The target is a KOW domain-containing protein from Bdellovibrionota: MIKKKVKSSKKVTTKVTKKKIASKSVKKNFHNYQIENAKTIQDCEEIAIVDAYDEYEQAAGWFTCLEEVFCDCNEVLFMGEVVQFKYFDQGETSVTAVIGKKGKTAKVSLESIESIELIKPSRLQALWHKAYLEYHS

The starting binder is an antibody Fv: VH: EVQLVQSGAEVKKPGSSVKVSCKASGYTADLRAIHWVRQAPGQGLEWIGYINPQSGFTKYAQKFQGRVTLTSDKSTSTAYMELSSLRSEDTAVYYCARRGPGVRGLGVWGQGTTVTVSS VL: DIQMTQSPSSLSASVGDRVTITCRASEHIDDELSWYQQKPGKVPKLLIYNADDLEEGVPSRFSGSGSGTDFTLTISSLQPEDVATYYCQHTYNLRRTFGQGTRLEIK

Here is the predicted structure of the unmutated complex.
Amino acid sequence: MIKKKVKSSKKVTTKVTKKKIASKSVKKNFHNYQIENAKTIQDCEEIAIVDAYDEYEQAAGWFTCLEEVFCDCNEVLFMGEVVQFKYFDQGETSVTAVIGKKGKTAKVSLESIESIELIKPSRLQALWHKAYLEYHS
Amino acid sequence: EVQLVQSGAEVKKPGSSVKVSCKASGYTADLRAIHWVRQAPGQGLEWIGYINPQSGFTKYAQKFQGRVTLTSDKSTSTAYMELSSLRSEDTAVYYCARRGPGVRGLGVWGQGTTVTVSS
Amino acid sequence: DIQMTQSPSSLSASVGDRVTITCRASEHIDDELSWYQQKPGKVPKLLIYNADDLEEGVPSRFSGSGSGTDFTLTISSLQPEDVATYYCQHTYNLRRTFGQGTRLEIK
């Protein structure tokens, strides 16, 4: 039958299914608590990709963490210009930022964002931005 | 200048819920995260949580988790705070607030909404 | 949760006095601290953010200092209009917690 697929690994299929069943709200709450207390880039990586079996699940983990950390962020510096930061968007293997200026929007890589706040970013913002960039370099 | 205008005072019975609105207006009515803060009579300020109206993301102080729901409506630039299972100790002035441009602190405050919970 | 403890809880001083209010965090919060003034019957007003950055329009007699766990708000020369309750607030780790407040009066 169409629903029965043989994947390359039983292990991979099982973990993906378990993460899906554990629901976003449970994973989000767990990530939220640990996200706040991350102190190193390694902490951020461990938190972001916990129980992630493939690149898509890893992107979901990073997206969840970045959305939390930057919820109160309003502006970023992009290509020498101050632009509105709106939210993140999850891609297949990465996270992009949705930015806006004068009623127009664009999706850009986090690598292309030069600074997170117009003023000194919070410790947590600086840490998580750097951790993402290092993981995806 | 951006202004935050809140809904009027409410009188509620224990066990009910209340929903307070906070409308952003003015020159730069950009949708930014809206924080909620309350102050019981004769007492200090207490942070409740915030919502980002762009993403819909919310964060609540532990004390309020499970009883408070923050929502927003982008089309009207309005944020809402709903507090359920009201008790007499929820009697307070409820403020909405947001950051000003280029500052980390809450520079813009609504006028406050008095919620009185009595039997 | 990070707790913020202000000292003193209340204070009386004369016009022209140098006034110092302290705020202690239960954990290291870098410089992620703000100070607010609230006059009776009014909404809170931001004075200082990032521990020592003065908000626009705030008189220069107000200043902030500190980092880590110990922070200070100073009024260099107390004026009658400075009668208020003062609150510190951390913004560390995505949360915001106010101190209990310090009530300032004129002798």

The site joins an acidic patch (helical Glu36, Glu67 and Glu68, and a loop around Asp72) to a strand at Gln84 to Tyr87 and a stretch from Glu117 to Leu124 that includes basic Lys120 and Arg123. Binder residues carry H: for the heavy chain or L: for the light, numbered sequentially along each; target residues have no prefix. All structures and binding outcomes here are computational estimates, and none has been measured. Each candidate is built from, and compared with, the best design so far.

What does H:Asn52Gln + L:Tyr92Arg do to the starting design?

Prediction: Binding is greatly reduced. Originally, H:Asn52 hydrogen-bonds to the Cys71 backbone and L:Tyr92 to Arg123. The candidate has no reliable modelled structure, so we can only speculate that glutamine overreaches or that the new arginine repels Arg123.

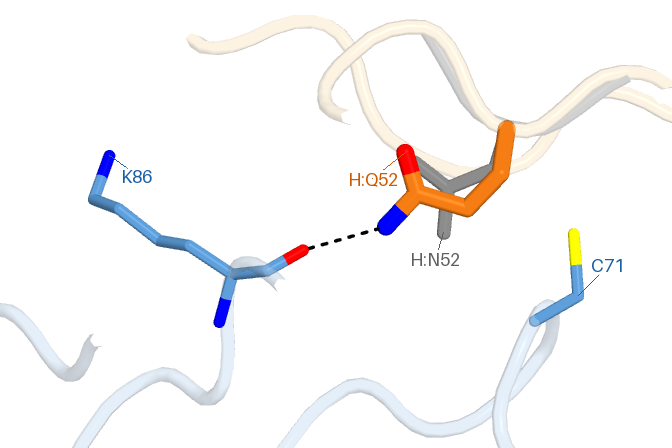
H:Asn52Gln beside Cys71 and Lys86, with the old side chain gray, the new one orange and target residues blue. The close-ups each come from a single predicted structure, whose polar contacts are dashed; a bond that most other predictions lack is treated as absent in the text.

How does L:Asp30Phe + L:Asp31Tyr fare?

Prediction: It underperforms in silico. L:Phe30 rests against Arg123, which the aspartate only grazed. L:Tyr31 contacts Lys120 and bonds to the Pro121 backbone but gives up the salt bridge to Lys120. Although L:Asp52 picks up that lysine, removing negative charge beside basic residues may be a poor trade.

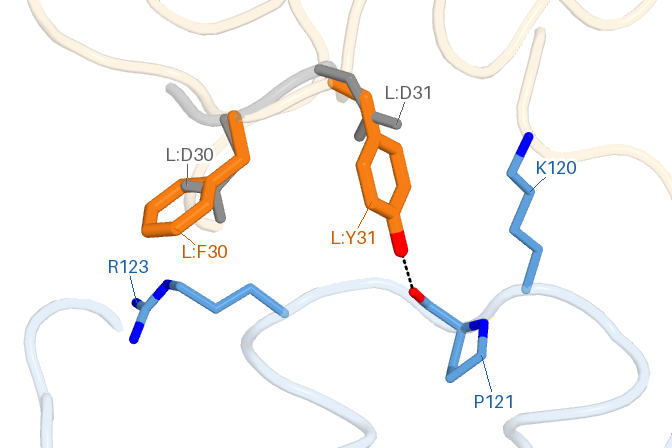
L:Asp30Phe + L:Asp31Tyr with Lys120, Pro121 and Arg123.

What about L:Asn93Val + L:Leu94Ile?

Prediction: This candidate binds worse. Valine cannot make the hydrogen bonds that L:Asn93 offers Arg123 and the Glu36 backbone. Isoleucine gains a backbone bond to Glu36 but loses leucine's contact with Val69, and the H:Lys59 salt bridge to Glu36 also goes. Either swap could be responsible.

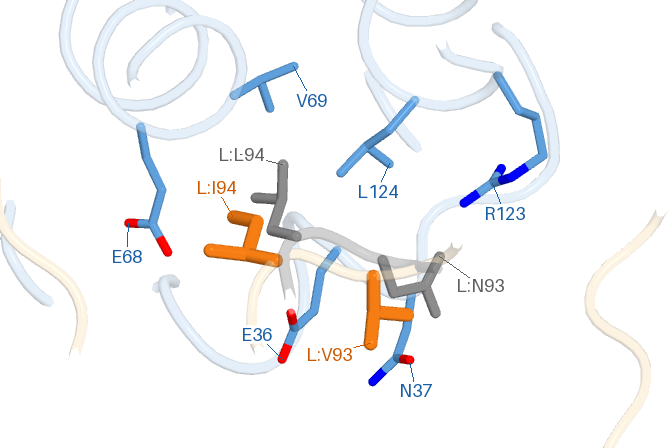
L:Asn93Val + L:Leu94Ile among Glu36, Glu68, Val69, Arg123 and Leu124.

Does H:Arg104Gln + L:Arg95His change anything?

Prediction: Binding is essentially unchanged. H:Gln104 keeps the hydrogen bond to the Lys120 backbone while losing contact with Ser122, and L:His95 turns a salt bridge with Glu36 into a hydrogen bond. Polar substitutes seem adequate here, but the starting design remains our reference.

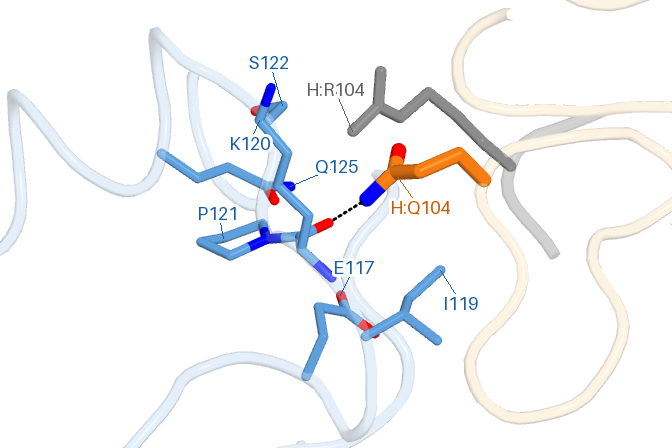
H:Arg104Gln near Lys120, Pro121 and Ser122.

What follows from H:Gln54Tyr + H:Phe57Tyr?

Prediction: Binding is improved, and both swaps are kept. H:Gln54 hardly reached the strand, whereas tyrosine lies against Lys86 and Tyr87 and hydrogen-bonds to Gln84. H:Tyr57 retains phenylalanine's contacts with Glu68 and Cys71, reaches Glu67 and bonds to Glu68. H:Asn52 also gains a bond to the Lys86 backbone. A ring bearing a hydroxyl plausibly suits these broad, polar surfaces.

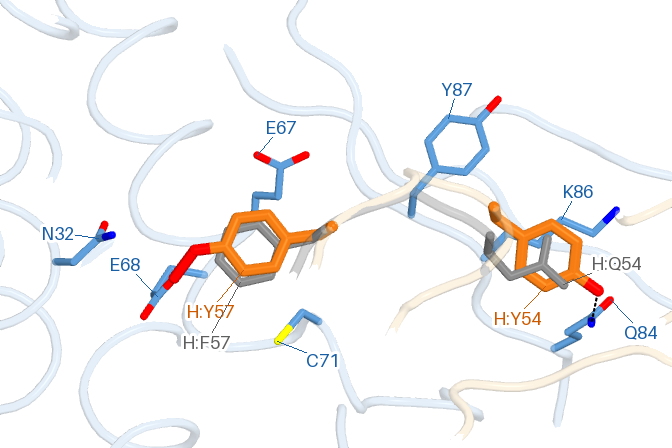
H:Gln54Tyr + H:Phe57Tyr with Glu67, Glu68, Cys71, Gln84, Lys86 and Tyr87.

Where does H:Pro53Ser + L:Tyr92Phe take us?

Prediction: The pair stabilizes the complex, and this becomes the best design so far. L:Phe92 lies against Arg123 where tyrosine made a hydrogen bond. Neither residue at H:53 consistently touches the target, though serine may relax the loop. Elsewhere H:Asp30 bonds to Gln84, and H:His35 and H:Arg99 settle against Asp72, the arginine losing its salt bridge there. The contacts do not single out a cause.

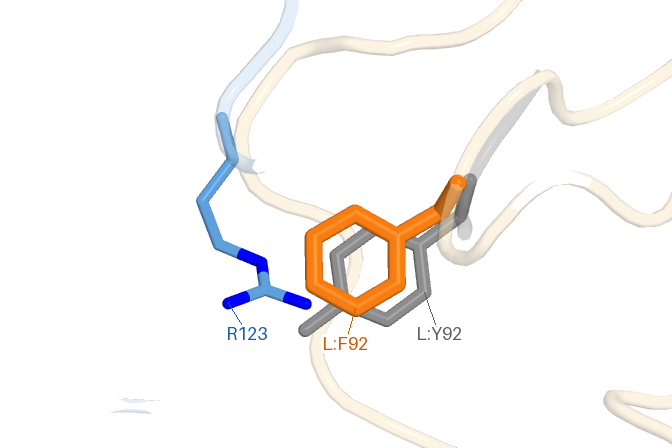
L:Tyr92Phe beside Arg123.

Is H:Ile51Leu + H:Tyr54Phe helpful or harmful?

Prediction: It is harmful. H:Ile51 only brushed Cys71, and leucine makes no lasting contact. H:Phe54 still covers Lys86 and Tyr87, but without a hydroxyl it cannot bond to Gln84. That loss may matter, as may the looser fit of H:His35 and H:Arg99 around Asp72.

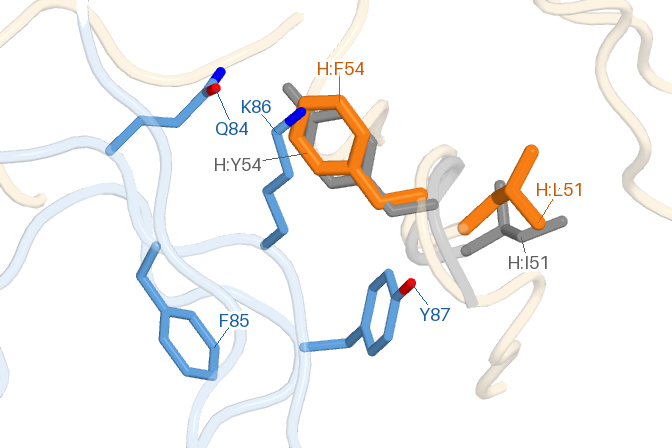
H:Ile51Leu + H:Tyr54Phe, shown with the strand from Gln84 to Tyr87.

What happens with H:Asn52Glu + L:Asn93His?

Prediction: The candidate binds far worse. H:Asn52 was bonding to the backbones of Cys71 and Lys86, and L:Asn93 to Asn37 and Arg123. The new complex is too uncertain to read contacts from. Glutamate lacks asparagine's hydrogen-bond donor and brings negative charge toward an acidic patch, but histidine may share the blame.

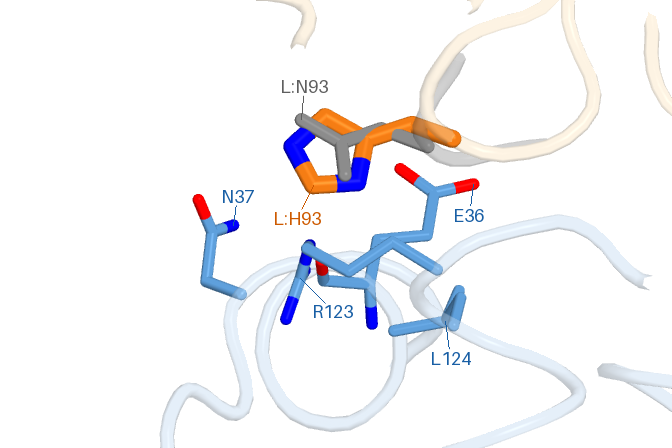
L:Asn93His near Glu36, Asn37, Arg123 and Leu124.

How does H:Tyr54Phe + H:Gly102Glu compare?

Prediction: Binding is reduced. H:Glu102 reaches Ile119, which glycine scarcely met, but places an acid in the vicinity of Glu75. H:Phe54 again forfeits the Gln84 hydrogen bond. Seeing that loss with a different partner swap suggests, without proving, that the hydroxyl is useful.

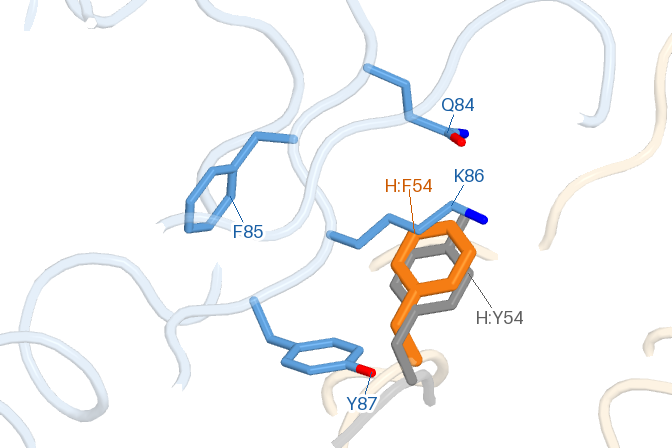
H:Tyr54Phe facing Gln84, Lys86 and Tyr87.

What should we expect of H:Arg32Leu + L:Asn93Phe?

Prediction: It performs about the same and is not adopted. H:Leu32 contacts Asn74 and Gln84, which arginine only skimmed in the best design so far. L:Phe93 trades hydrogen bonds to Asn37 and Arg123 for a broad footprint including Ile35, Val69 and Leu124. Added burial may offset the lost polar contacts, which include the L:Asp31 salt bridge to Lys120.

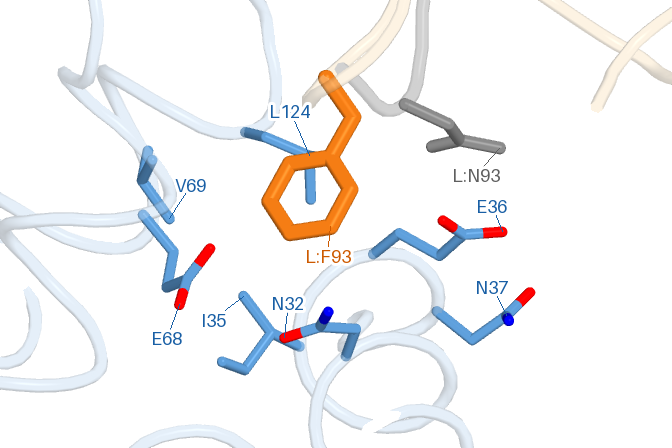
L:Asn93Phe among Ile35, Glu36, Glu68, Val69 and Leu124.

And H:Gly102Leu + L:Arg95Lys?

Prediction: This candidate outperforms the best design so far, and both swaps carry forward. Where glycine left space, H:Leu102 nestles against Glu75, Leu118 and Ile119, and its backbone bonds to Glu75. L:Lys95 preserves arginine's salt bridge with Glu36. Leucine is the likelier contributor, since it covers nonpolar surface without glutamate's charge, though it is not tested alone.

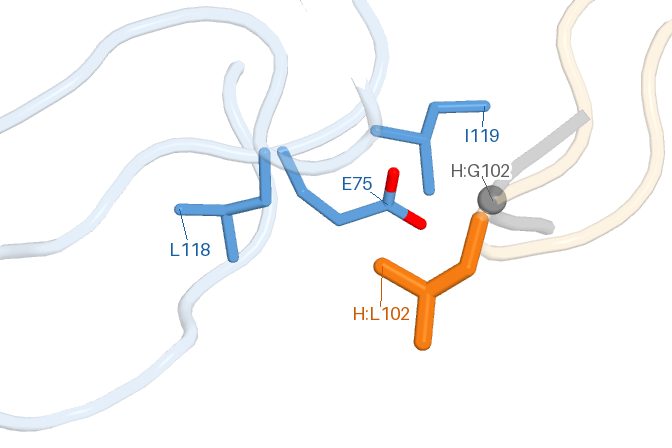
H:Gly102Leu against Glu75, Leu118 and Ile119.

How does the complex respond to H:Tyr57Arg + H:Arg104Tyr?

Prediction: It is strongly destabilized. H:Arg57 forms a salt bridge with Glu67 but abandons the ring's contacts with Glu68 and Cys71. H:Tyr104 lies along Pro121 and Ser122, bonding to the backbone of Ser122 instead of Lys120. H:Asn52 also loses its Lys86 bond. A new charge pair apparently cannot make up for the disturbed fit.

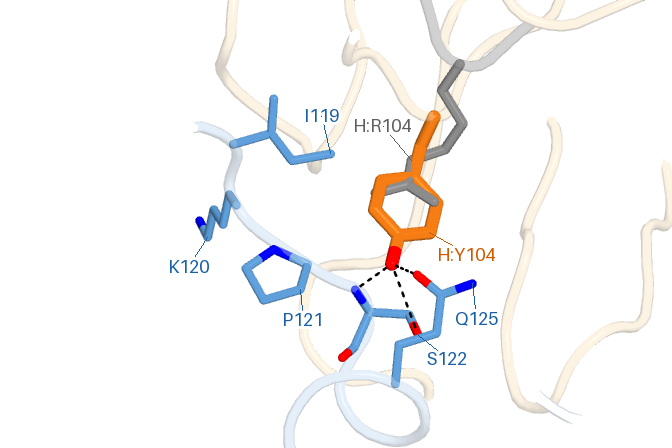
H:Arg104Tyr alongside Lys120, Pro121 and Ser122.

What comes of H:Asn52Gln + L:Arg96Leu?

Prediction: Binding drops sharply. H:Gln52 touches Cys71 but makes neither of asparagine's backbone bonds, and leucine removes the L:Arg96 salt bridge to Asp72. The binder shifts on the target, and H:His35 loses its bond to Asp72 too. Every candidate replacing H:Asn52 has fared badly, which hints that its short amide matters, though another swap is always present.

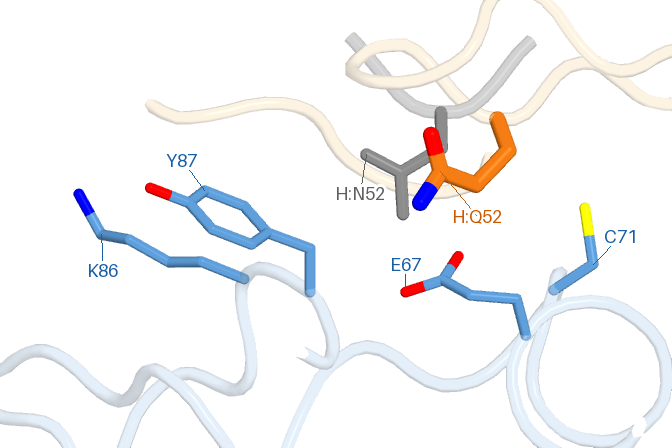
H:Asn52Gln near Glu67, Cys71, Lys86 and Tyr87.

What is the effect of H:Arg104Tyr + L:Arg96Tyr?

Prediction: The pair is very harmful. This time H:Tyr104 keeps the Lys120 backbone bond, with its contacts moving from Ser122 to Lys120 and Pro121. L:Tyr96 hardly meets Asp72, so that salt bridge disappears again. Leaving the aspartate without its charged partner is a plausible cause, but tyrosine at H:104 has now appeared in two poor candidates as well.

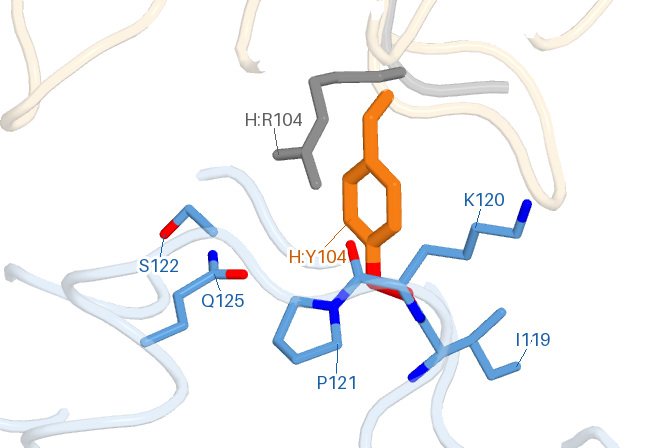
H:Arg104Tyr with the loop from Ile119 to Ser122.

How about H:Ser55Gly + H:Tyr57Met?

Prediction: It binds worse. Glycine gives up serine's contact with Tyr87. Methionine touches Glu67, Glu68 and Cys71 just as tyrosine did, so the contacts reveal little about that swap. H:Asp30 and H:Arg32 change partners and H:Asn52 loses its Lys86 bond, perhaps because the more flexible residues hold their loop less firmly.

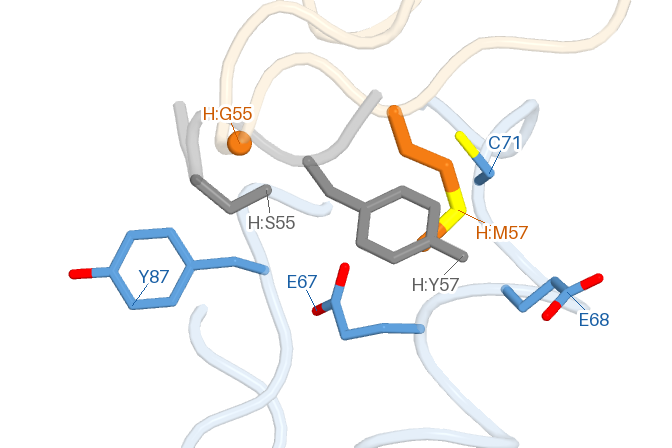
H:Ser55Gly + H:Tyr57Met with Glu67, Glu68, Cys71 and Tyr87.

What does H:His35Arg + H:Tyr57Arg bring?

Prediction: It underperforms by a wide margin. H:Arg35 replaces histidine's snug hydrogen bond to Asp72 with a salt bridge. H:Arg57 pairs with Glu67 and reaches Phe63 and the Phe88 backbone, again leaving Glu68 and Cys71. Meanwhile H:Asn52 loses its bond to Cys71, and H:Leu102 its bond to Glu75. Matching the target's charge seems insufficient when the shape changes.

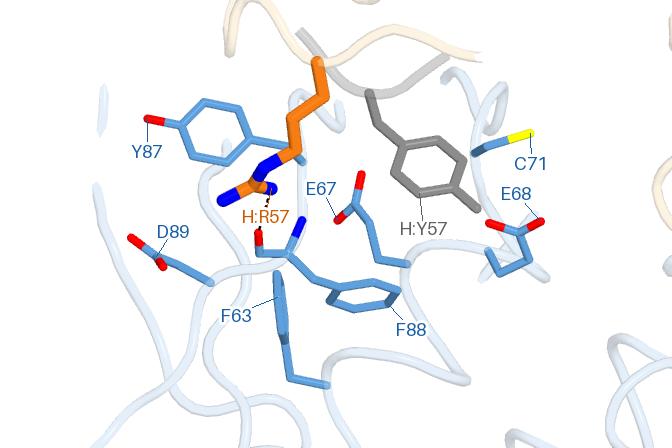
H:Tyr57Arg near Phe63, Glu67, Glu68, Cys71 and Phe88.

Which way does H:Ser55Asp + H:Arg99His move things?

Prediction: Binding is much reduced. Serine rested against Tyr87, whereas H:Asp55 sits close to the like-charged Glu67. H:His99 keeps the bond to the Asp72 backbone but loses arginine's salt bridge with Glu117. The binder changes position, and both the repulsion and the missing bridge could contribute.

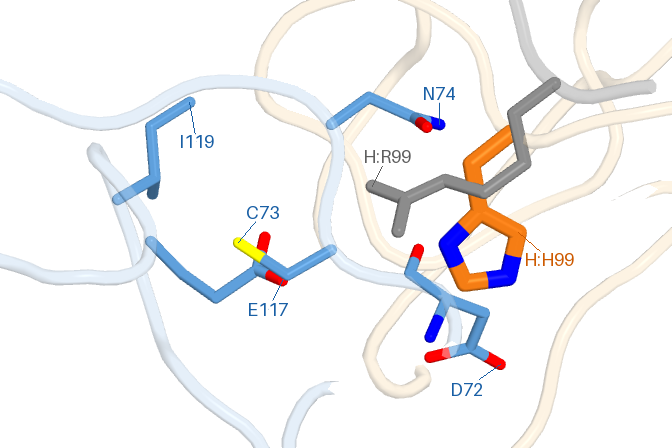
H:Arg99His near Asp72, Asn74 and Glu117.

The best design overall combines H:Pro53Ser + H:Gln54Tyr + H:Phe57Tyr + H:Gly102Leu + L:Tyr92Phe + L:Arg95Lys. Its interface is modelled with confidence, and it is predicted to bind far better than the start.

Its sequence is: VH: EVQLVQSGAEVKKPGSSVKVSCKASGYTADLRAIHWVRQAPGQGLEWIGYINSYSGYTKYAQKFQGRVTLTSDKSTSTAYMELSSLRSEDTAVYYCARRGPLVRGLGVWGQGTTVTVSS VL: DIQMTQSPSSLSASVGDRVTITCRASEHIDDELSWYQQKPGKVPKLLIYNADDLEEGVPSRFSGSGSGTDFTLTISSLQPEDVATYYCQHTFNLKRTFGQGTRLEIK

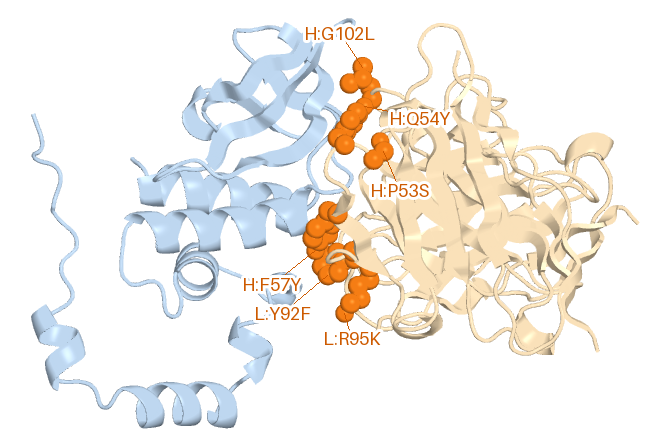
The whole final complex, with the target pale blue, the binder pale orange and side chains that differ from the start as orange spheres.

So what does this target want? The predictions favor keeping the Asp72 loop enclosed by H:His35, L:Arg96 and H:Arg99, which also pairs with Glu117, while the short amide of H:Asn52 links the Cys71 and Lys86 backbones. Around that center, they favor tyrosine at H:54 for the Gln84 strand and at H:57 for Glu67, Glu68 and Cys71, with a small uncharged serine at H:55. Nonpolar side chains suit H:102 against Leu118 and Ile119, L:94 against Val69 and Leu124, and L:92 against Arg123. Lysine at L:95 complements Glu36, and aspartate at L:31 complements Lys120. There appears to be some latitude for polar residues at L:95 and H:104, and for phenylalanine at L:93.

The predictions disfavor lengthening H:Asn52, removing the charge of L:Arg96 or H:Arg99, placing acids near Glu67 or Glu75, putting tyrosine at H:104, and installing arginine at H:35 or H:57 merely because the surface is acidic. Since every swap came with a partner, each preference is an inference, but together they favor filling gaps at the edges while preserving the polar network at the center.